# Case Study: Changing a Nanobody Against a HEPN Domain-Containing Protein

The target is a HEPN domain-containing protein, and the sequence shown may be one domain of it.

Target sequence: MTKEADQLLEKAGRAIRAATALLADDDADFAASRAYYAMFYCVQALLIEKGLRFSKHSGAIGAFGAHFAKTGDLDPRYHRWLLDAFDKRQIGDYGIDAVLTQDEVREMIERADILLAETARYLTAPEGD

Starting nanobody, numbered sequentially from its first residue: QVQLVEYGGGSVQAGGYLRLSCVASGSNFRYYFMGWYRQAPGKERELVASILLEGSAKYADSVKGRFTISRDNAKNTVYLQMNSLKPEDTAVYYCAASLRYGGSPDYWGQGTQVTVSS

Predicted complex (target, then binder):
């Protein structure tokens, strides 16, 4: 993988650790935002390795779906997890009475950790010659 | 390739504690799903605990609240802290590494014996 993709995966790891700390401090809304961005950095790393760039999150999420989930290169459930995280981040950013529970955000953090691992495996695996 | 070596096994009285460690050789340790498995005589090998890259952990119901898995990515090491040990915890404990989430482990250690006497 390129240096830029590796830096994005490092940043994803830092975002997961930040989300964990924020959730422990009962800051579920902020923790959800960090968990979403961890997943998004993984998506950016994948897209950069394909030479793709997007100005909007929705474009990048759609491209992840088309190029990695639909093809079976990565488990399609990761696209669903990313869409769910995107929606929950919106609730956390704009909801005055945000209803993100500790358990929901803990699940988001776990899913981000899984996506990071699967992304790193995908990008460091030898190509099938 | 990855080699896994377990340390810390031994004999202990019921109610005691042990700390297992697993040292990995090879690159990319920080990207492996790590876990501890055990196999008691006459039984199938079972998952005891697993840990994701940034520390999210899962436990078998039989060890929840008593065992703690952790990892130190800088030292390429995974730990299993075993407290309140019971005779039923007697088994060979194996460190394992998986390249894929939800898949069977790709690399195994040789195992370390844990014996808990009543």

Every structure and every outcome described here was computed from predicted models; nothing was measured in a laboratory.

## 1. Trial 1: Y101L

The first change to the baseline, here the starting design, replaced Y101 in CDR3 with leucine. It was predicted to be harmless, ranking about level with the baseline, which stayed as it was.

In the baseline, the nanobody's Y101 lay against the target's R77, I114 and E118, and its backbone hydrogen-bonded to E118. The modelled L101 kept only the contact with I114. Elsewhere on the nanobody, Y31 gained a hydrogen bond to the target's D6, and S56 gained hydrogen bonds to D113. These gains may have offset what the smaller, non-aromatic side chain gave up.

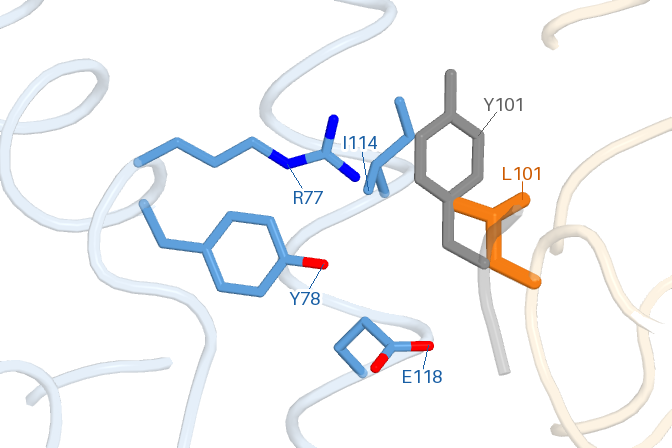
Y101L, with the old side chain in gray, the new one in orange and the target's residues, including R77, I114 and E118, in blue. In every panel, a dashed line is a polar contact in that particular model; the text follows the consensus of the predictions, so the two can differ.

## 2. Trial 2: Y31L, L52M, E54Y and R100Y

Four changes were made together: Y31L in CDR1, L52M and E54Y in CDR2, and R100Y in CDR3. The set was predicted to be strongly harmful, and the baseline did not move.

In the baseline, Y31 touched the target's A120, while L52 sat against D113 and I114. E54 lay near G13, I16 and D113, formed a salt bridge with R17, and hydrogen-bonded to D113 through its backbone. R100 rested against R121 despite their like charges. The model gave the new side chains no reliable placement, so their contacts cannot be read. Tyrosine at 54 carries no charge to pair with R17, which may have contributed, but four simultaneous changes cannot be told apart.

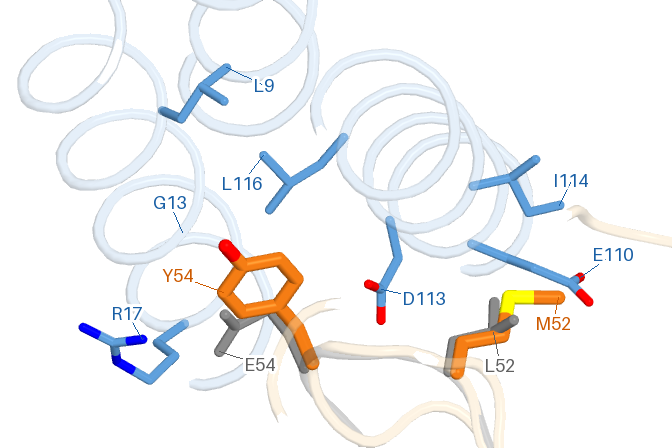
E54Y and L52M laid onto the earlier design's pose, near the target's R17, D113, I114 and L116.

## 3. Trial 3: L52M

A single CDR2 change, L52M, was made to the same baseline. It was predicted to be harmful by a plain margin, and the baseline was kept.

L52 of the nanobody met the target's D113 and I114. Methionine is also hydrophobic, so lost greasiness is an unlikely explanation. It is longer and unbranched, however, and the site may be sensitive to side-chain shape. The predicted pose was too uncertain to show which contacts, if any, M52 would make.

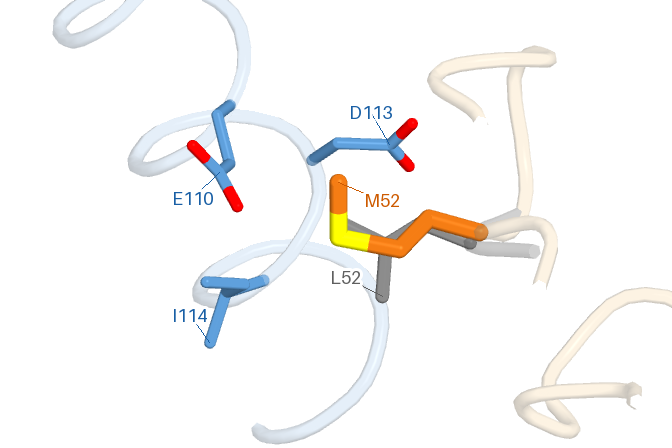
L52M beside the target's E110, D113 and I114.

## 4. Trial 4: F33L and L52D

This trial paired F33L in CDR1 with L52D in CDR2. The pair was expected to be very harmful, so neither change was carried forward.

The nanobody's F33 had rested against the target's A117, and L52 against D113 and I114. No dependable pose emerged for the replacements. A likely problem is charge: aspartate at 52 would bring a negative group towards the target's acidic D113 while removing a hydrophobic partner for I114. How much F33L added cannot be judged from the pair.

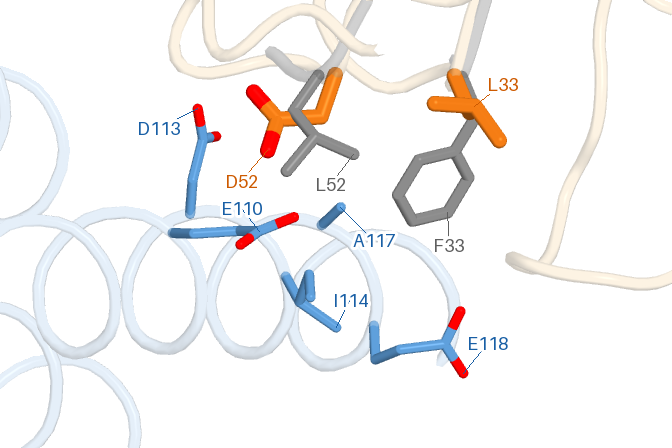
L52D and F33L laid onto the earlier design's pose, near the target's D113, I114 and A117.

## 5. Trial 5: R30H and R100M

Next came R30H in CDR1 together with R100M in CDR3, again on the starting design. The prediction was strongly harmful, and the baseline remained in place.

R30 of the nanobody had formed salt bridges with the target's D6 and E10. R100 had lain against R121, an arrangement that put two positive charges close together. Methionine would remove that like-charge proximity, yet the pair still fared badly. One possible reason is R30H, since histidine is less reliably charged than arginine and would be a weaker partner for two acids. The model did not settle on a placement for either new residue, and the trial does not separate their effects.

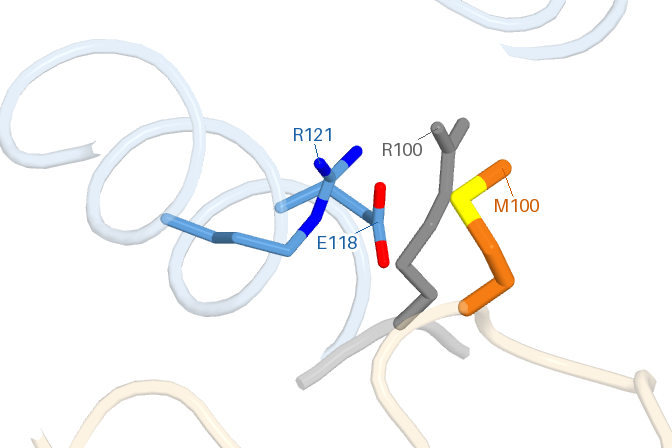
R100M beside the target's E118 and R121.

## 6. Trial 6: F33W, L52E, G55S and S56A

The set here was F33W in CDR1 with L52E, G55S and S56A in CDR2. Together these changes were predicted to be severely harmful, leaving the baseline unchanged.

F33 had touched the target's A117, and L52 had covered D113 and I114. G55 had only a marginal contact with D113, and S56 only slight ones with E110 and D113. With no trustworthy pose for the variant, the new contacts remain unknown. Glutamate at 52 would place a negative charge near the target's acidic E110 and D113, a plausible source of repulsion. The other three changes were not isolated.

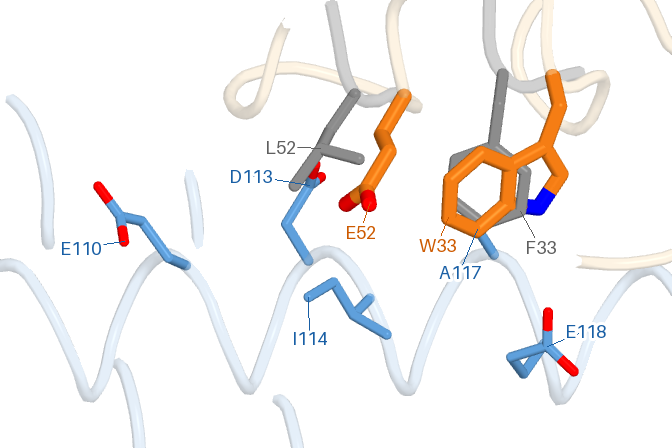
L52E and F33W near the target's E110, D113, I114 and A117.

## 7. Trial 7: L52F

Position 52 in CDR2 was changed alone once more, this time to phenylalanine. L52F was predicted to be harmful, though not drastically, and the baseline held.

The leucine it replaced had lain against the target's D113 and I114. Phenylalanine keeps the hydrophobic character but is bulkier and aromatic, so it may have been too large for the space that leucine filled. That remains an inference, because the model did not place F52 with confidence.

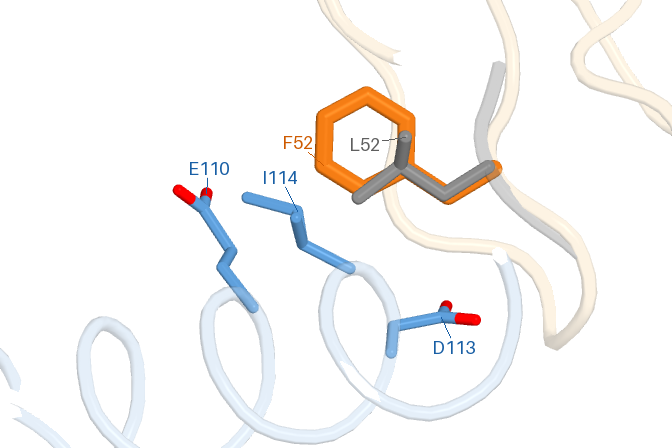
L52F beside the target's E110, D113 and I114.

## 8. Trial 8: F33L, L52M, G55Y and R100A

Four changes were combined: F33L in CDR1, L52M and G55Y in CDR2, and R100A in CDR3. The combination was judged harmful by a plain margin, and the baseline was retained.

Before the changes, F33 met the target's A117, L52 met D113 and I114, G55 made a faint contact with D113, and R100 lay against R121. The variant's contacts could not be resolved. L52M had already been predicted harmful by itself, so it may account for part of this result. The separate effects of the other three changes remain unknown.

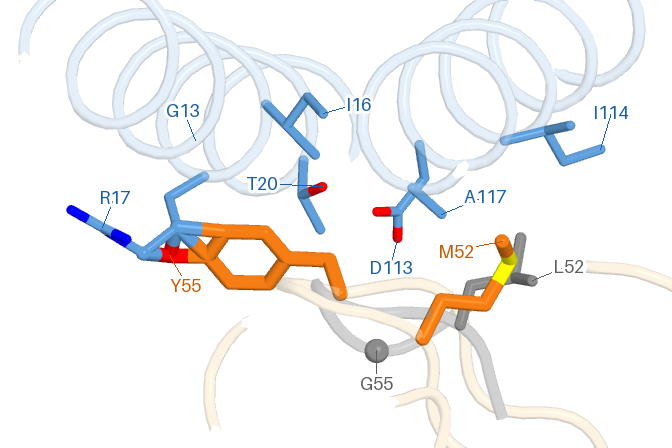
G55Y and L52M near the target's G13, R17, D113 and I114.

## 9. Trial 9: L53A

In CDR2, L53 was shortened to alanine. The change was predicted to be greatly helpful, and the L53A design became the new baseline.

The nanobody's L53 had rested against the target's L116 and A117, with its backbone hydrogen-bonded to D113. A53 kept the backbone bond but lost both side-chain contacts. Neighboring nanobody residues took up that surface: Y31 now reached L116 and A117, and E54 reached L116. The smaller side chain probably made room for them, so a local loss of contact accompanied a better overall prediction.

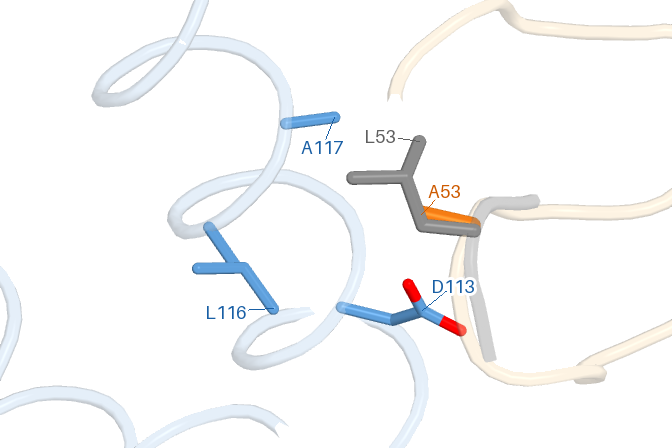
L53A beside the target's D113, L116 and A117.

## 10. Trial 10: Y31L, F33Y, E54Y and S56F

On the L53A baseline, Y31L and F33Y in CDR1 were combined with E54Y and S56F in CDR2. The set was predicted to be helpful, and all four changes were carried forward.

Y31 had touched the target's L116, A117 and A120; L31 instead lay against R121 and hydrogen-bonded to it through its backbone. Y33 kept the contact with A117 and added a hydrogen bond to E118. At 54, the salt bridge with R17 was lost, but tyrosine lay against I16, D113, L116 and A117 and kept the backbone bond to D113. At 56, serine had touched only E110, whereas phenylalanine covered R106, I109, E110 and D113, again with the backbone bond to D113 intact.

In CDR3, L99 gained a backbone hydrogen bond to R121, while R100 lost its contact with R121 and Y101 its contact with E118. The larger aromatic surface in CDR2 may have outweighed the lost salt bridge, but no single change can be credited.

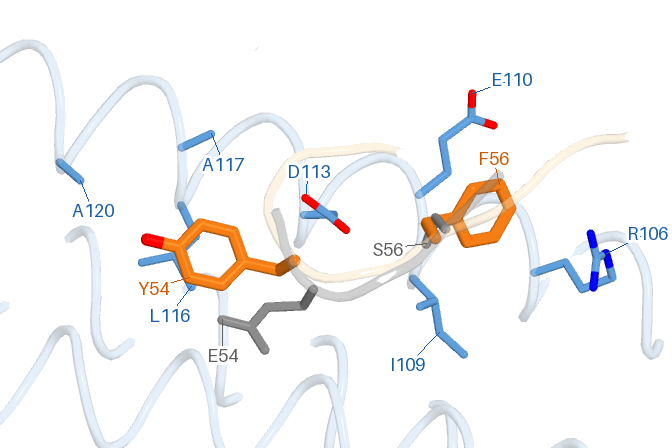
E54Y and S56F near the target's R106, I109, E110, D113 and L116.

## 11. Trial 11: L31G, L52I, Y54N and Y101K

The new baseline then received L31G in CDR1, L52I and Y54N in CDR2, and Y101K in CDR3. This group was predicted to be very harmful and was not kept.

In the baseline, L31 contacted the target's R121 through both side chain and backbone, and L52 lay against E110, D113 and I114. Y54 covered I16, D113, L116 and A117 and had a backbone bond to D113, while Y101 touched W81 and I114. None of the replacements received a dependable placement. Asparagine at 54 is smaller, polar and non-aromatic, so it would probably cover the hydrophobic part of this surface poorly. The group does not show which change mattered most.

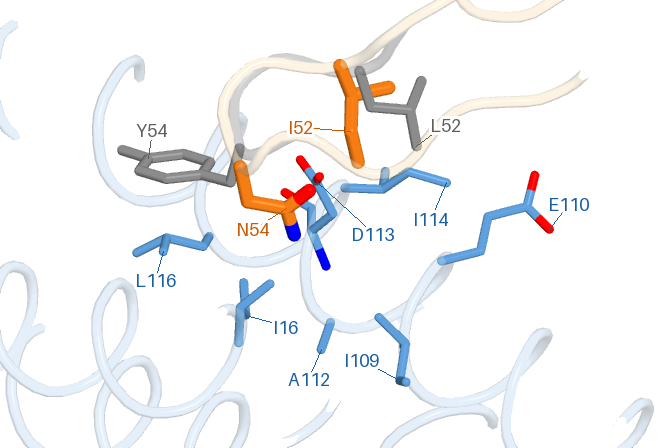
Y54N and L52I laid onto the earlier design's pose, near the target's I16, E110, D113, I114 and L116.

## 12. Trial 12: A57T and S104P

Two changes were made together: A57T in CDR2 and S104P in CDR3. The pair was predicted to be helpful, and both entered the baseline.

A57 had been only loosely near the target's R106; T57 formed a backbone hydrogen bond to it. Residue 104 had no lasting contact with the target before or after the change. Elsewhere, L52 lost its contact with E110 but kept those with D113 and I114. The new bond to R106 may have helped, but the contacts do not explain what S104P contributed, if anything.

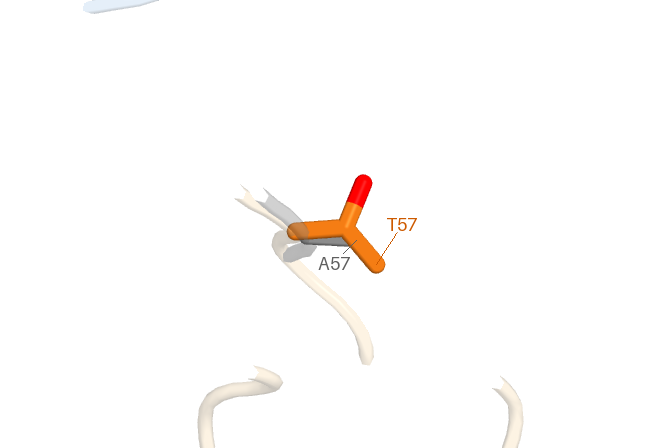
A57T, with no target residue close enough to be drawn.

## 13. Trial 13: L52I, F56L, L99Y and Y101L

This trial combined L52I and F56L in CDR2 with L99Y and Y101L in CDR3. The outlook was strongly harmful, and the baseline stood.

The nanobody's L52 had met the target's D113 and I114, and F56 had covered R106, I109, E110 and D113 with a backbone bond to D113. L99 had a backbone bond to R121, and Y101 touched I114. The variant's own contacts could not be read reliably. Replacing F56 with leucine would remove an aromatic ring from a broad contact, which may have hurt. Y101L had been harmless in the starting design, but that does not establish its effect in this later one.

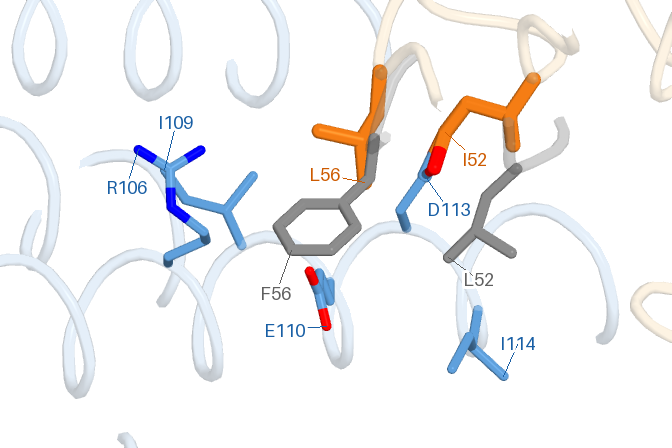
F56L and L52I near the target's R106, I109, E110, D113 and I114.

## 14. Trial 14: L31I and F56L

A smaller set paired L31I in CDR1 with F56L in CDR2. It too was predicted to be highly harmful, so the baseline kept L31 and F56.

L31 had lain against the target's A120 and R121, with a backbone bond to R121. F56 had spanned R106, I109, E110 and D113. Isoleucine is close to leucine in size and polarity, whereas leucine is smaller than phenylalanine and has no ring. The loss at 56 therefore seems the likelier cause, though the pair does not prove it and the model offered no firm pose.

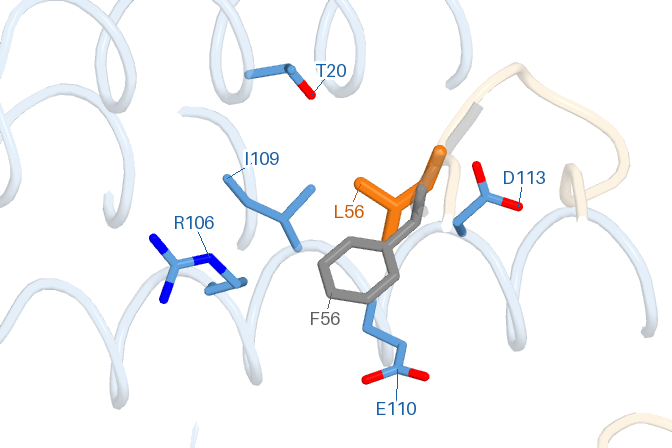
F56L near the target's R106, I109, E110 and D113.

## 15. Trial 15: T57R

T57 in CDR2 was changed alone to arginine. The change was predicted to be harmless: it ranked about the same, and the baseline kept T57.

Both T57 and R57 formed a backbone hydrogen bond to the target's R106. Because the backbone makes this contact, it may depend little on the side chain. The added positive charge brought neither a clear benefit nor a clear penalty, even with R106 nearby.

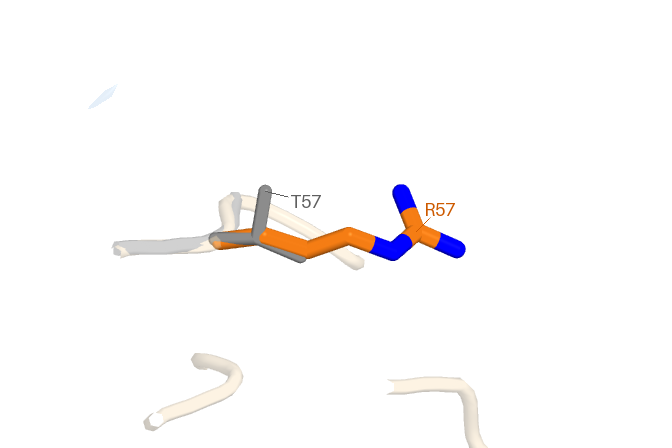
T57R, with no target residue close enough to be drawn.

## 16. Trial 16: A53R and Y101W

A53R in CDR2 was joined with Y101W in CDR3. The two were predicted to be very harmful together, and the baseline was left alone.

A53 contributed a backbone hydrogen bond to the target's D113, and Y101 lay against I114. Arginine at 53 would put a long, charged side chain where the small alanine had been favored, and crowding is a plausible reason for the decline. The new side chains had no reliable placement, and Y101W was not tested separately.

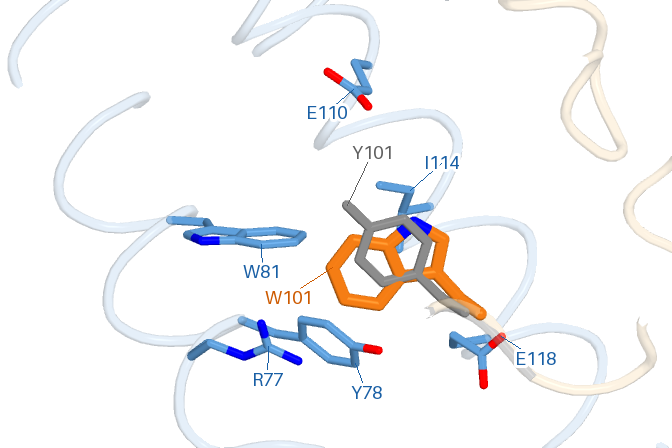
Y101W near the target's R77, W81, I114 and E118.

## 17. Trial 17: L31Y, A53L, Y54N and F56S

The last set comprised L31Y in CDR1 and A53L, Y54N and F56S in CDR2. It was predicted to be strongly harmful, and the baseline was unchanged.

Three of these changes restored residues from the starting design; N54 did not. In the baseline, L31 met the target's A120 and R121, A53 had its backbone bond to D113, Y54 lay against D113, L116 and A117, and F56 covered R106, I109, E110 and D113. Losing two aromatic side chains, at 54 and 56, may have stripped away much of this surface. The uncertain pose leaves the individual contributions open.

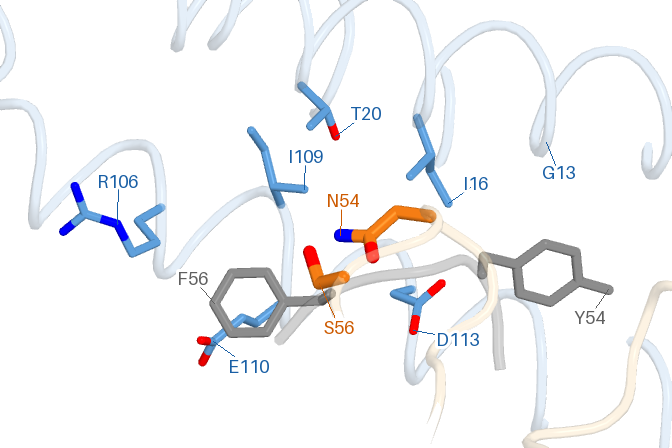
Y54N and F56S near the target's I16, R106, I109, E110 and D113.

## The overall best design

The best design was the baseline set in trial 12. It carries Y31L, F33Y, L53A, E54Y, S56F, A57T and S104P, and was predicted to be far better than the starting design, with a confidently modelled interface.

Final nanobody sequence: QVQLVEYGGGSVQAGGYLRLSCVASGSNFRLYYMGWYRQAPGKERELVASILAYGFTKYADSVKGRFTISRDNAKNTVYLQMNSLKPEDTAVYYCAASLRYGGPPDYWGQGTQVTVSS

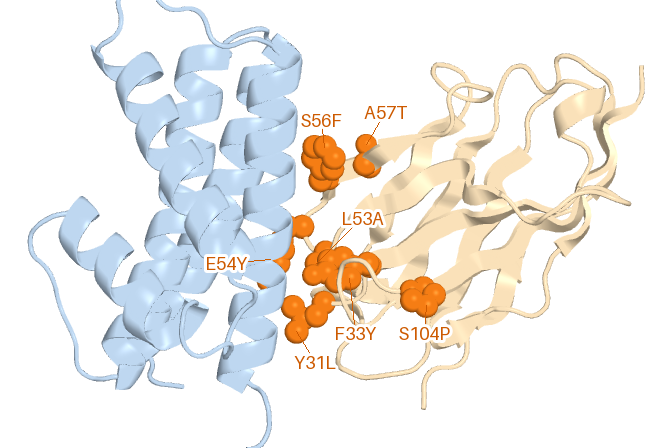
The whole final complex, with the target in pale blue, the nanobody in pale orange and the side chains that differ from the start as orange spheres.

## What this target wants from a binder

The predictions favor a CDR2-centered interface on the target's helical surface around R106, I109, E110, D113, I114, L116 and A117. Position 52 gives the clearest warning: keep leucine against D113 and I114. Methionine and phenylalanine were each predicted harmful alone. Aspartate, glutamate and isoleucine appeared only in losing sets, and the acids also risk repulsion from E110 and D113.

Position 53 favors a small side chain. Alanine was strongly preferred to leucine when tested alone, and the later sets with leucine or arginine there fared badly. Large aromatic residues at 54 and 56 are favored in the final setting, where Y54 and F56 cover a mixed hydrophobic and charged surface. This lesson is less certain, because both arrived in a group and E54Y also appeared in an early losing set. Position 57 seems tolerant: threonine and arginine ranked alike, and both kept the backbone bond to R106. K58 was never changed, but its positive charge suits E110, with which it forms a salt bridge.

In CDR1, L31 and Y33 belong to the best design, with Y33 adding a hydrogen bond to E118, but neither was tested alone. In CDR3, L99 offers a backbone bond to R121 and Y101 touches I114. Y101L was harmless at the start, while later changes at 101 came only in losing groups, so keeping tyrosine is the cautious choice.

Overall, the predictions favor keeping L52, leaving room at 53, placing broad aromatic side chains at 54 and 56, and avoiding negative charge near E110 and D113.